# Tuning a minibinder against a TfoX N-terminal domain-containing protein

A phenylalanine sits on a loop of our target, a TfoX N-terminal domain-containing protein, and side chains from all three helices of a 78-residue minibinder gather around it. Here we compare variants of that binder. Every structure and outcome is a computed prediction, and nothing has been measured in an assay.

Target sequence: MLDSDAMARGREIFDPIAERQCALTGVDMGRMFGTEGLRIREKVFAFVVHNGSLVVKLPERRIGEIVDEGIAGPMIMRGRPLREWAEVPLDAGSDQWQSLIDEARAFVDEITP

Starting binder: SPDFVETLERYLEELEALVKKEGKYSKSMISNFLYGKMVKDYGSEPGITQKIINETLEFFVDMAMQYIKEEAEELAAQ

Modelled complex:
């Protein structure tokens, strides 16, 4: 269930980062149910979910690394971890969010034809 | 306004059943299924535009493809 304070706090961190990302070539925002997502050449790489966490698309190996470091967990869908999506908590902080969003943009750009 | 994660999880449950019944999947099959569900569930919802449905669909398909692909790979490895 959405904690309205948590979503607002997540967006406080995300929105300034997203504004800077949208200044980059090929980067824009897509509108979705209950959120907005950053896209590179129309492919989503980052968004905030209702519990205030950041979700980013990263290579499977990189997901494993940040999970082992205790920075993030895999995104869980119906009890199953996704291999290329990470959920990064609010308390990781804005510098960590910015770094992972940069990595996600580069990854999705690389894999998009 | 519907929630992205909650909606996708409901749809993934049904999508798994469809894939199991068909014995195969494709991006087109997943996209058509998800689009049909969103239009049926939200097509007449005030405040939900066709643009919002189309852009949400793009996100849903990407995540659903990853989800179904990983399930298929796990089954193949058994």

That phenylalanine is the target's Phe33. Nearby, the target's strands offer a nonpolar patch of Met32, Val44, Phe47 and Trp85, and a long loop presents Met77, Arg78, Arg80 and Arg83. Each step makes one mutation in the baseline, the best binder so far, and only a mutation that ranks better is carried forward.

1. Does V5F weaken predicted binding? Result: yes, it does. In binder helix 1, Val5 rests against the target's Val49, whereas phenylalanine leaves it for Met75 and Met77. Both side chains are nonpolar, so the ring's size or shape is the likely problem.

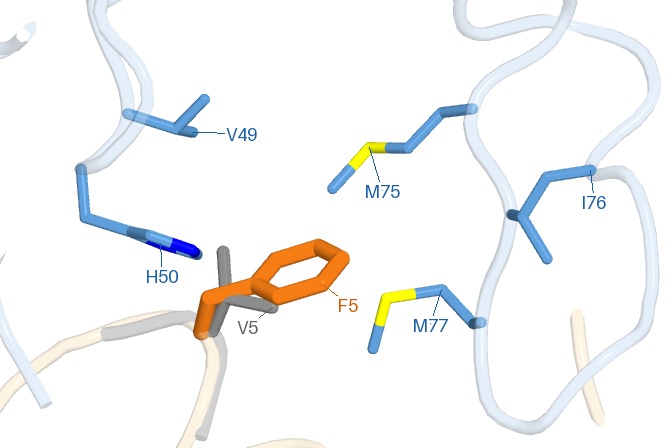
V5F, with the old side chain in gray, the new one in orange, and target residues including Val49, Met75 and Met77 in blue. In every panel, a dashed line is a polar contact in that particular model; the description keeps to bonds found in a majority of the models.

2. Which is predicted to bind more tightly, the E9D variant or the baseline? Result: neither, they look equivalent. Glu9 in helix 1 touches the target's Met77 and Arg78 and hydrogen-bonds to the Arg78 backbone. The shorter aspartate keeps only the hydrogen bond, which suggests the extra packing adds little.

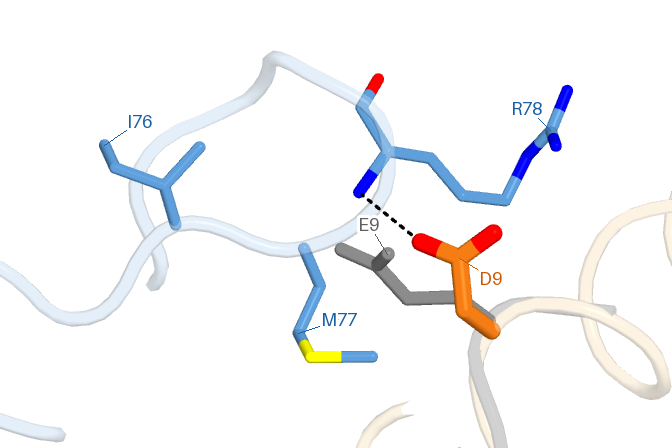
E9D beside the target's Ile76, Met77 and Arg78.

3. Is E70K a help, a hindrance, or neither for predicted binding? Result: neither, really. Glu70 in helix 3 lies against the target's Leu82 and Arg83, hydrogen-bonding to the Arg83 backbone. Lysine moves over to Arg80 and Pro81. Reversing a charge among arginines at no evident cost suggests that charge matters little at this position.

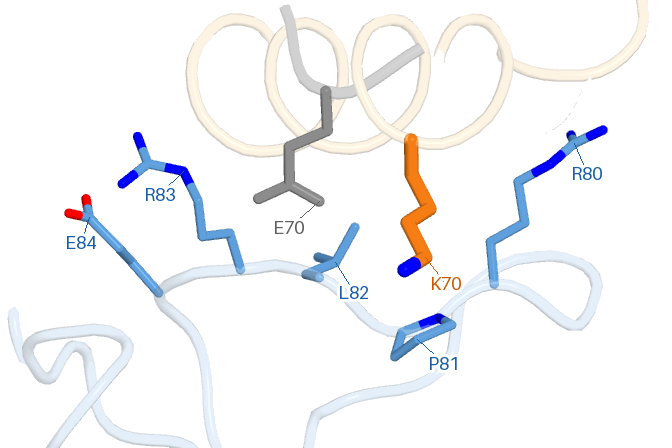
E70K with the target loop from Arg80 to Glu84.

4. Does E70M improve or worsen modelled binding? Result: neither, it looks neutral. Methionine gives up glutamate's hydrogen bond and its contact with the target's Leu82, settling along Arg80, Pro81 and Arg83. The new packing may just offset those losses.

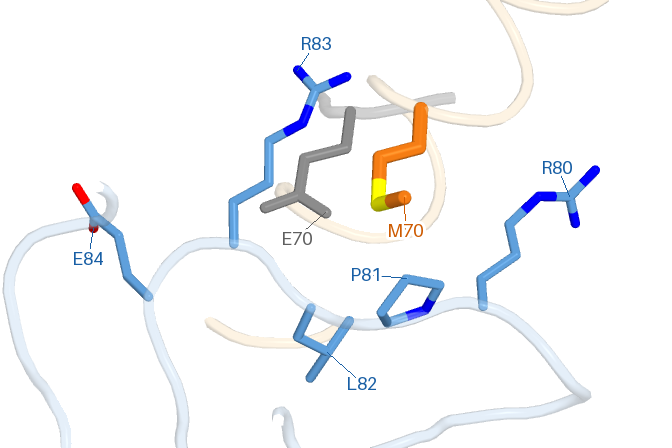
E70M near the target's Arg80, Pro81, Leu82 and Arg83.

5. What's the predicted binding verdict on Q66K? Result: no real change. Gln66 in helix 3 touches the target's Glu84, and lysine turns that contact into a salt bridge. Such pairs often gain little because both charges must shed some water, which may be the case here.

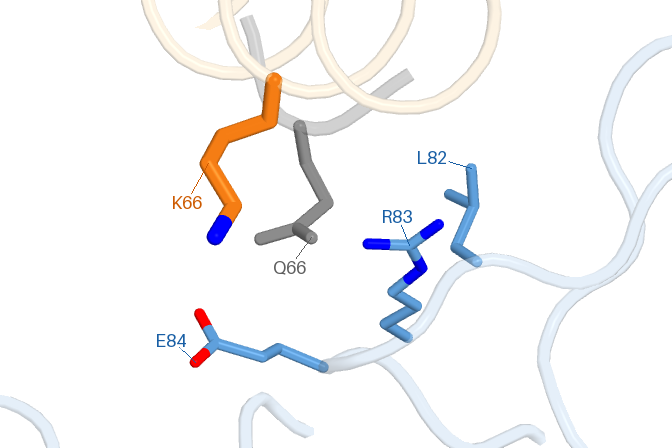
Q66K with the target's Leu82, Arg83 and Glu84.

6. Compared with the baseline, does Y67A improve predicted binding? Result: no, it declines. Tyr67 in helix 3 nestles among the target's Met77, Arg78, Arg80 and Leu82 and hydrogen-bonds to Arg78. Alanine only grazes Arg80 and Leu82, probably leaving the loop without a broad surface to lean on.

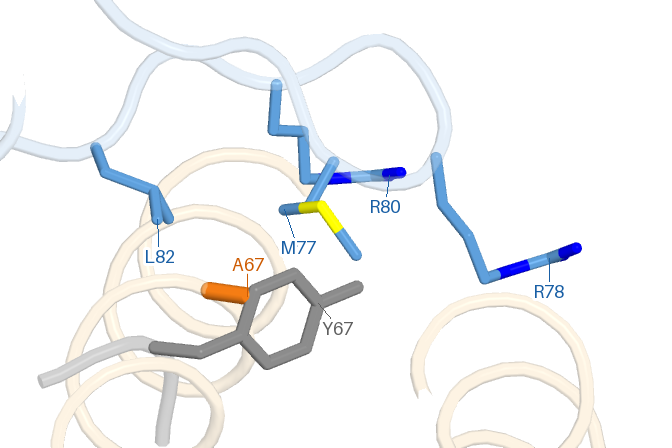
Y67A among the target's Met77, Arg78, Arg80 and Leu82.

7. Does E70L weaken predicted binding? Result: no, it strengthens it, and this variant becomes the baseline. Leucine loses glutamate's hydrogen bond but keeps contact with the target's Leu82 and Arg83 and adds Arg80. Since lysine and methionine bring no gain, a branched nonpolar shape may suit the hydrocarbon stems of these arginines. Binder Glu55 and Glu58 also gain salt bridges, but the same bridges appear with the neutral E70M.

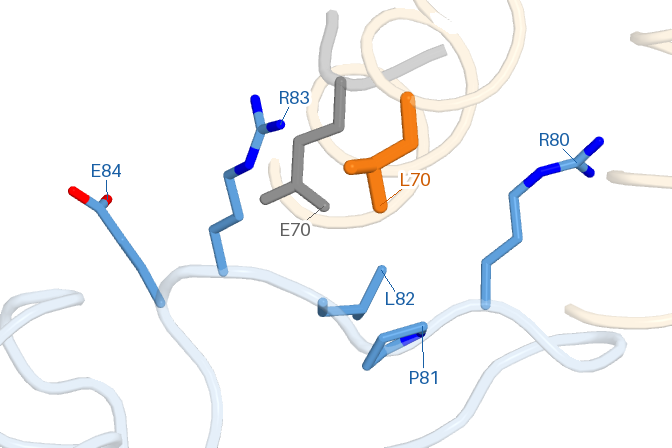
E70L alongside the target's Arg80, Leu82 and Arg83.

8. Which is expected to bind more tightly, the E13Y variant or the baseline? Result: the two look equivalent. Glu13 in helix 1 both touches the target's Arg78 and forms a salt bridge with it. Tyrosine preserves the contact without the charge, so that bridge appears dispensable.

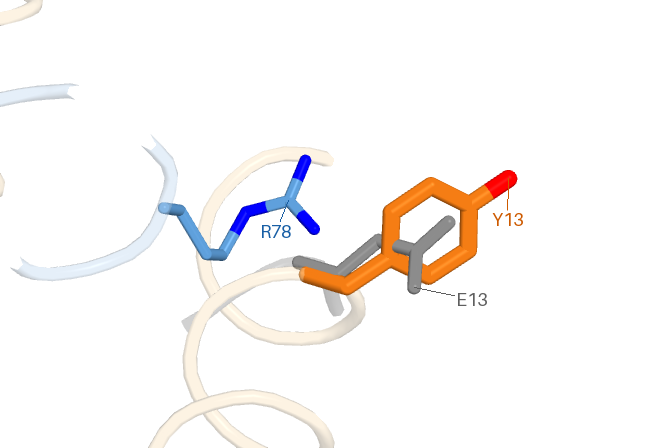
E13Y next to the target's Arg78.

9. Is Y67D a help, a hindrance, or neither for modelled binding? Result: a large hindrance. In this baseline, Tyr67 lies against the target's Met77, Arg78 and Arg80 and hydrogen-bonds to both arginines. Aspartate forms salt bridges with both but loses the packing. Together with Y67A, this suggests the loop needs the ring's bulk, and complementary charge cannot stand in for it.

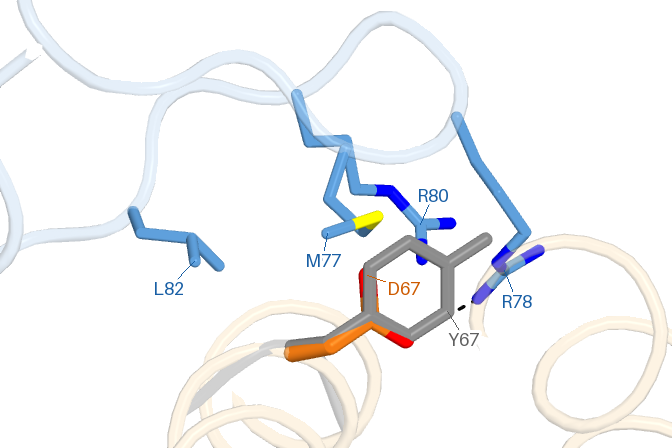
Y67D with the target's Met77, Arg78, Arg80 and Leu82.

10. Does E71V improve or worsen predicted binding? Result: it improves it, so Val71 joins Leu70 in the baseline. Glutamate and valine both touch the target's Arg80 from helix 3, and elsewhere binder Val5 regains contact with the target's Val49. Binder Lys20 and Lys69 also end up near target arginines, normally an unfavorable pairing. The contacts do not clearly explain the gain.

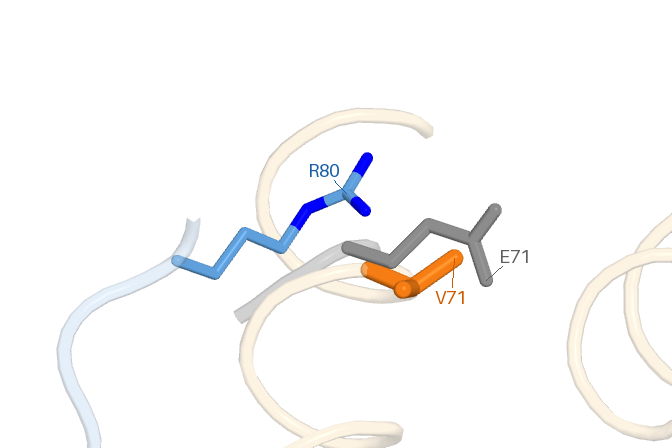
E71V beside the target's Arg80.

11. What's the computed binding verdict on L70I? Result: no real change. Leu70 reaches the target's Arg80, Leu82 and Arg83, while isoleucine meets only Arg80. That fits the idea that a branched nonpolar side chain near Arg80 matters more than the full set of contacts.

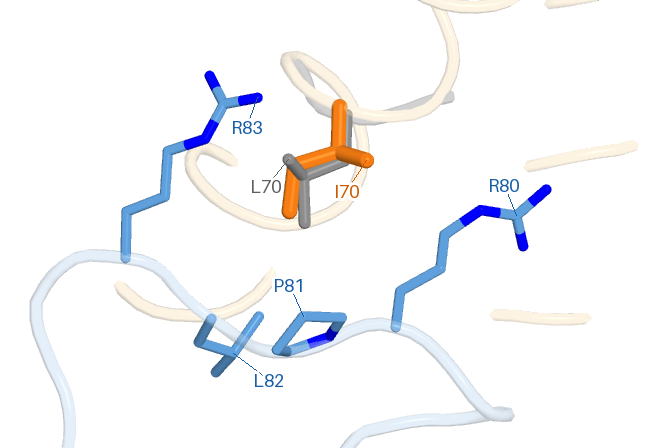
L70I with the target loop from Arg80 to Arg83.

12. Does the T7I version have better predicted binding than the baseline? Result: no, it is on a par. Thr7 in helix 1 borders the target's Phe33, and so does isoleucine. Binder Ile53 also comes into contact with the ring, but Phe33 may already be well enough covered.

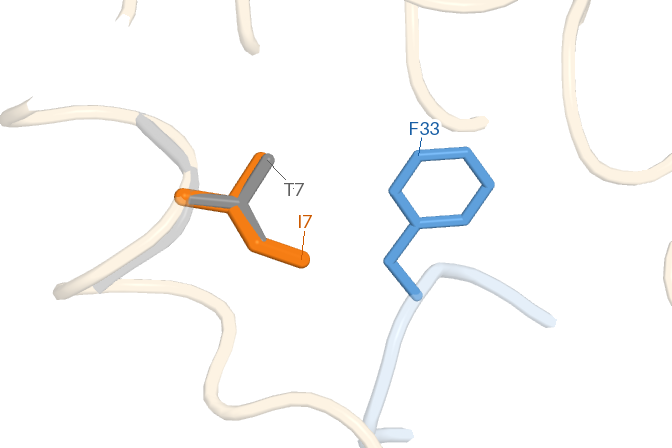
T7I next to the target's Phe33.

13. Does F59V weaken modelled binding? Result: no, it strengthens it, and Val59 enters the baseline. Phe59 in helix 3 contacts the target's Met32, Gly37 and Val44. Valine drops Gly37 but adds Phe47 and Trp85, while binder Glu58 gains a hydrogen bond to the target's Val44 backbone. The smaller side chain plausibly lets the helix sit more snugly on the strands.

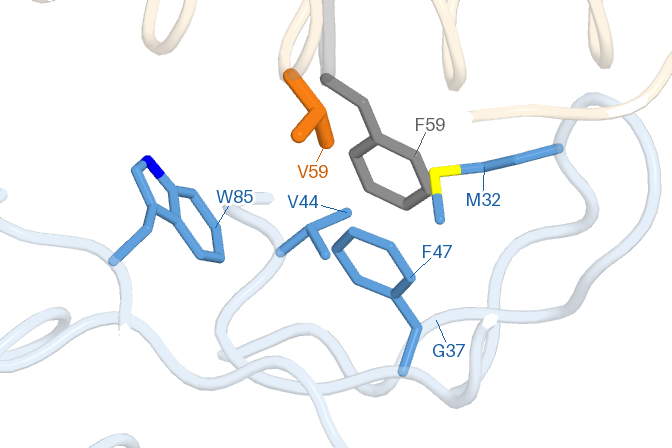
F59V among the target's Met32, Gly37, Val44, Phe47 and Trp85.

14. Which is predicted to hold the target more tightly, the E55D variant or the baseline? Result: neither has the edge. Glu55 in helix 3 leans on the target's Arg39 and pairs with its charge. Aspartate retains just the salt bridge, and binder Lys51 comes near the same arginine. Either acid seems to serve.

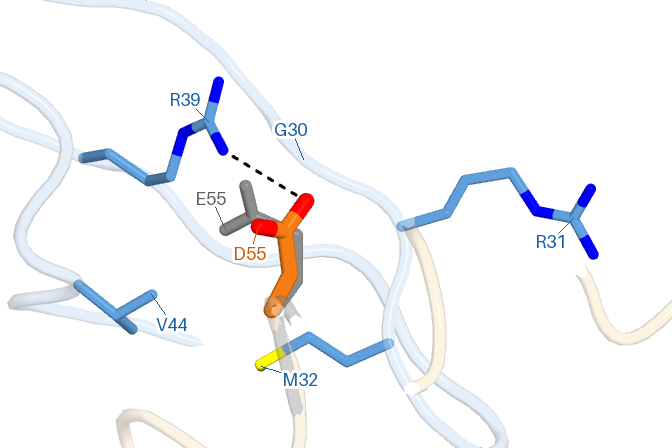
E55D with the target's Arg31, Met32, Arg39 and Val44.

15. Is F4I a help, a hindrance, or neither for predicted binding? Result: neither, really. Phe4 in helix 1 touches the target's Met32 and Phe47 and shares a backbone hydrogen bond with Phe33. Isoleucine keeps all this and adds packing against Phe33 and Thr35. Binder Thr56, Val59 and Phe60 lose contacts, however, which may cancel any benefit.

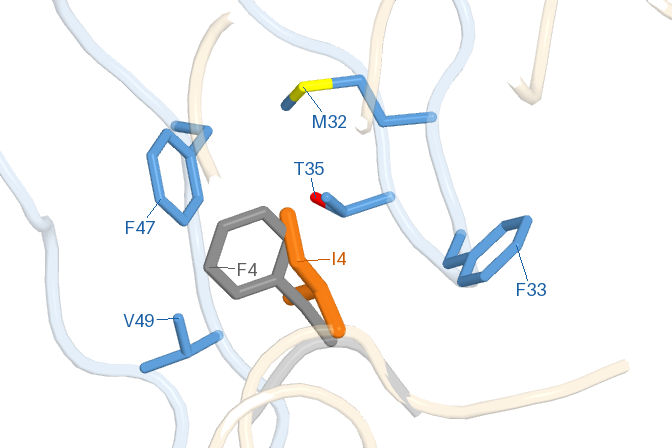
F4I near the target's Met32, Phe33, Thr35 and Phe47.

16. Does E13Q improve or worsen computed binding? Result: it looks neutral. Glutamine stays against the target's Arg78 but cannot make glutamate's salt bridge. As with E13Y, the charge seems optional, perhaps because binder Glu16 also pairs with that arginine.

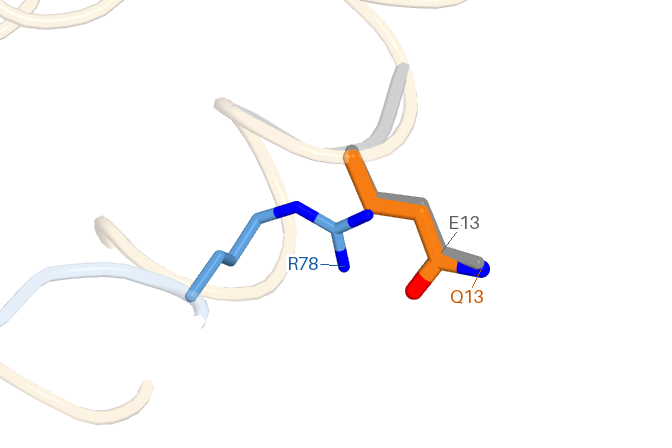
E13Q beside the target's Arg78.

17. What's the predicted binding verdict on E58Q? Result: no real change. Glu58 in helix 3 touches the target's Lys43 and hydrogen-bonds to the Val44 backbone. Glutamine does both and adds a hydrogen bond to the target's Glu42 backbone, so an uncharged polar side chain appears to do equally well.

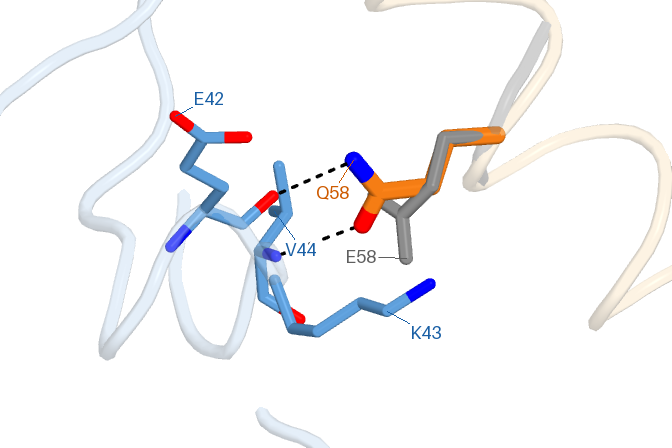
E58Q with the target's Glu42, Lys43 and Val44.

The best design overall is F59V/E70L/E71V. It ranks far above the start, and its interface is predicted with confidence.

Final binder: SPDFVETLERYLEELEALVKKEGKYSKSMISNFLYGKMVKDYGSEPGITQKIINETLEVFVDMAMQYIKLVAEELAAQ

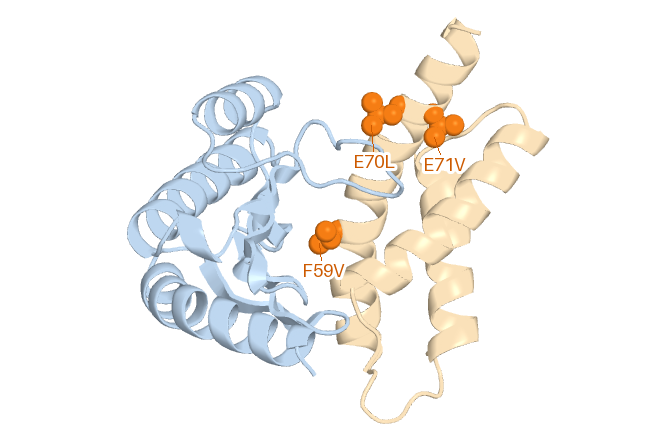
The final complex, with the target in pale blue, the binder in pale orange and the F59V/E70L/E71V side chains as orange spheres.

So what does this target want? In the models, its Phe33 is held by a largely nonpolar pocket that includes binder Met38, Tyr42, Ile48, Ile52, Thr56 and Phe60, though none of those is tested here. On the target's strands, the predictions favor valine over phenylalanine at binder position 59, and the same holds at position 5, opposite the target's Val49.

Along the target's arginine-rich loop, the predictions favor close packing over simple charge matching. That means tyrosine at binder position 67, with its broad ring and hydrogen-bonding hydroxyl, leucine or isoleucine at 70, and valine rather than glutamate at 71. Binder positions 4, 7, 9, 13, 55, 58 and 66 tolerate the alternatives tried, with no predicted gain.

The choices to avoid, by these predictions, are a bulky ring at binder position 5 or 59 and a small side chain at 67, above all aspartate, however attractive its salt bridges look.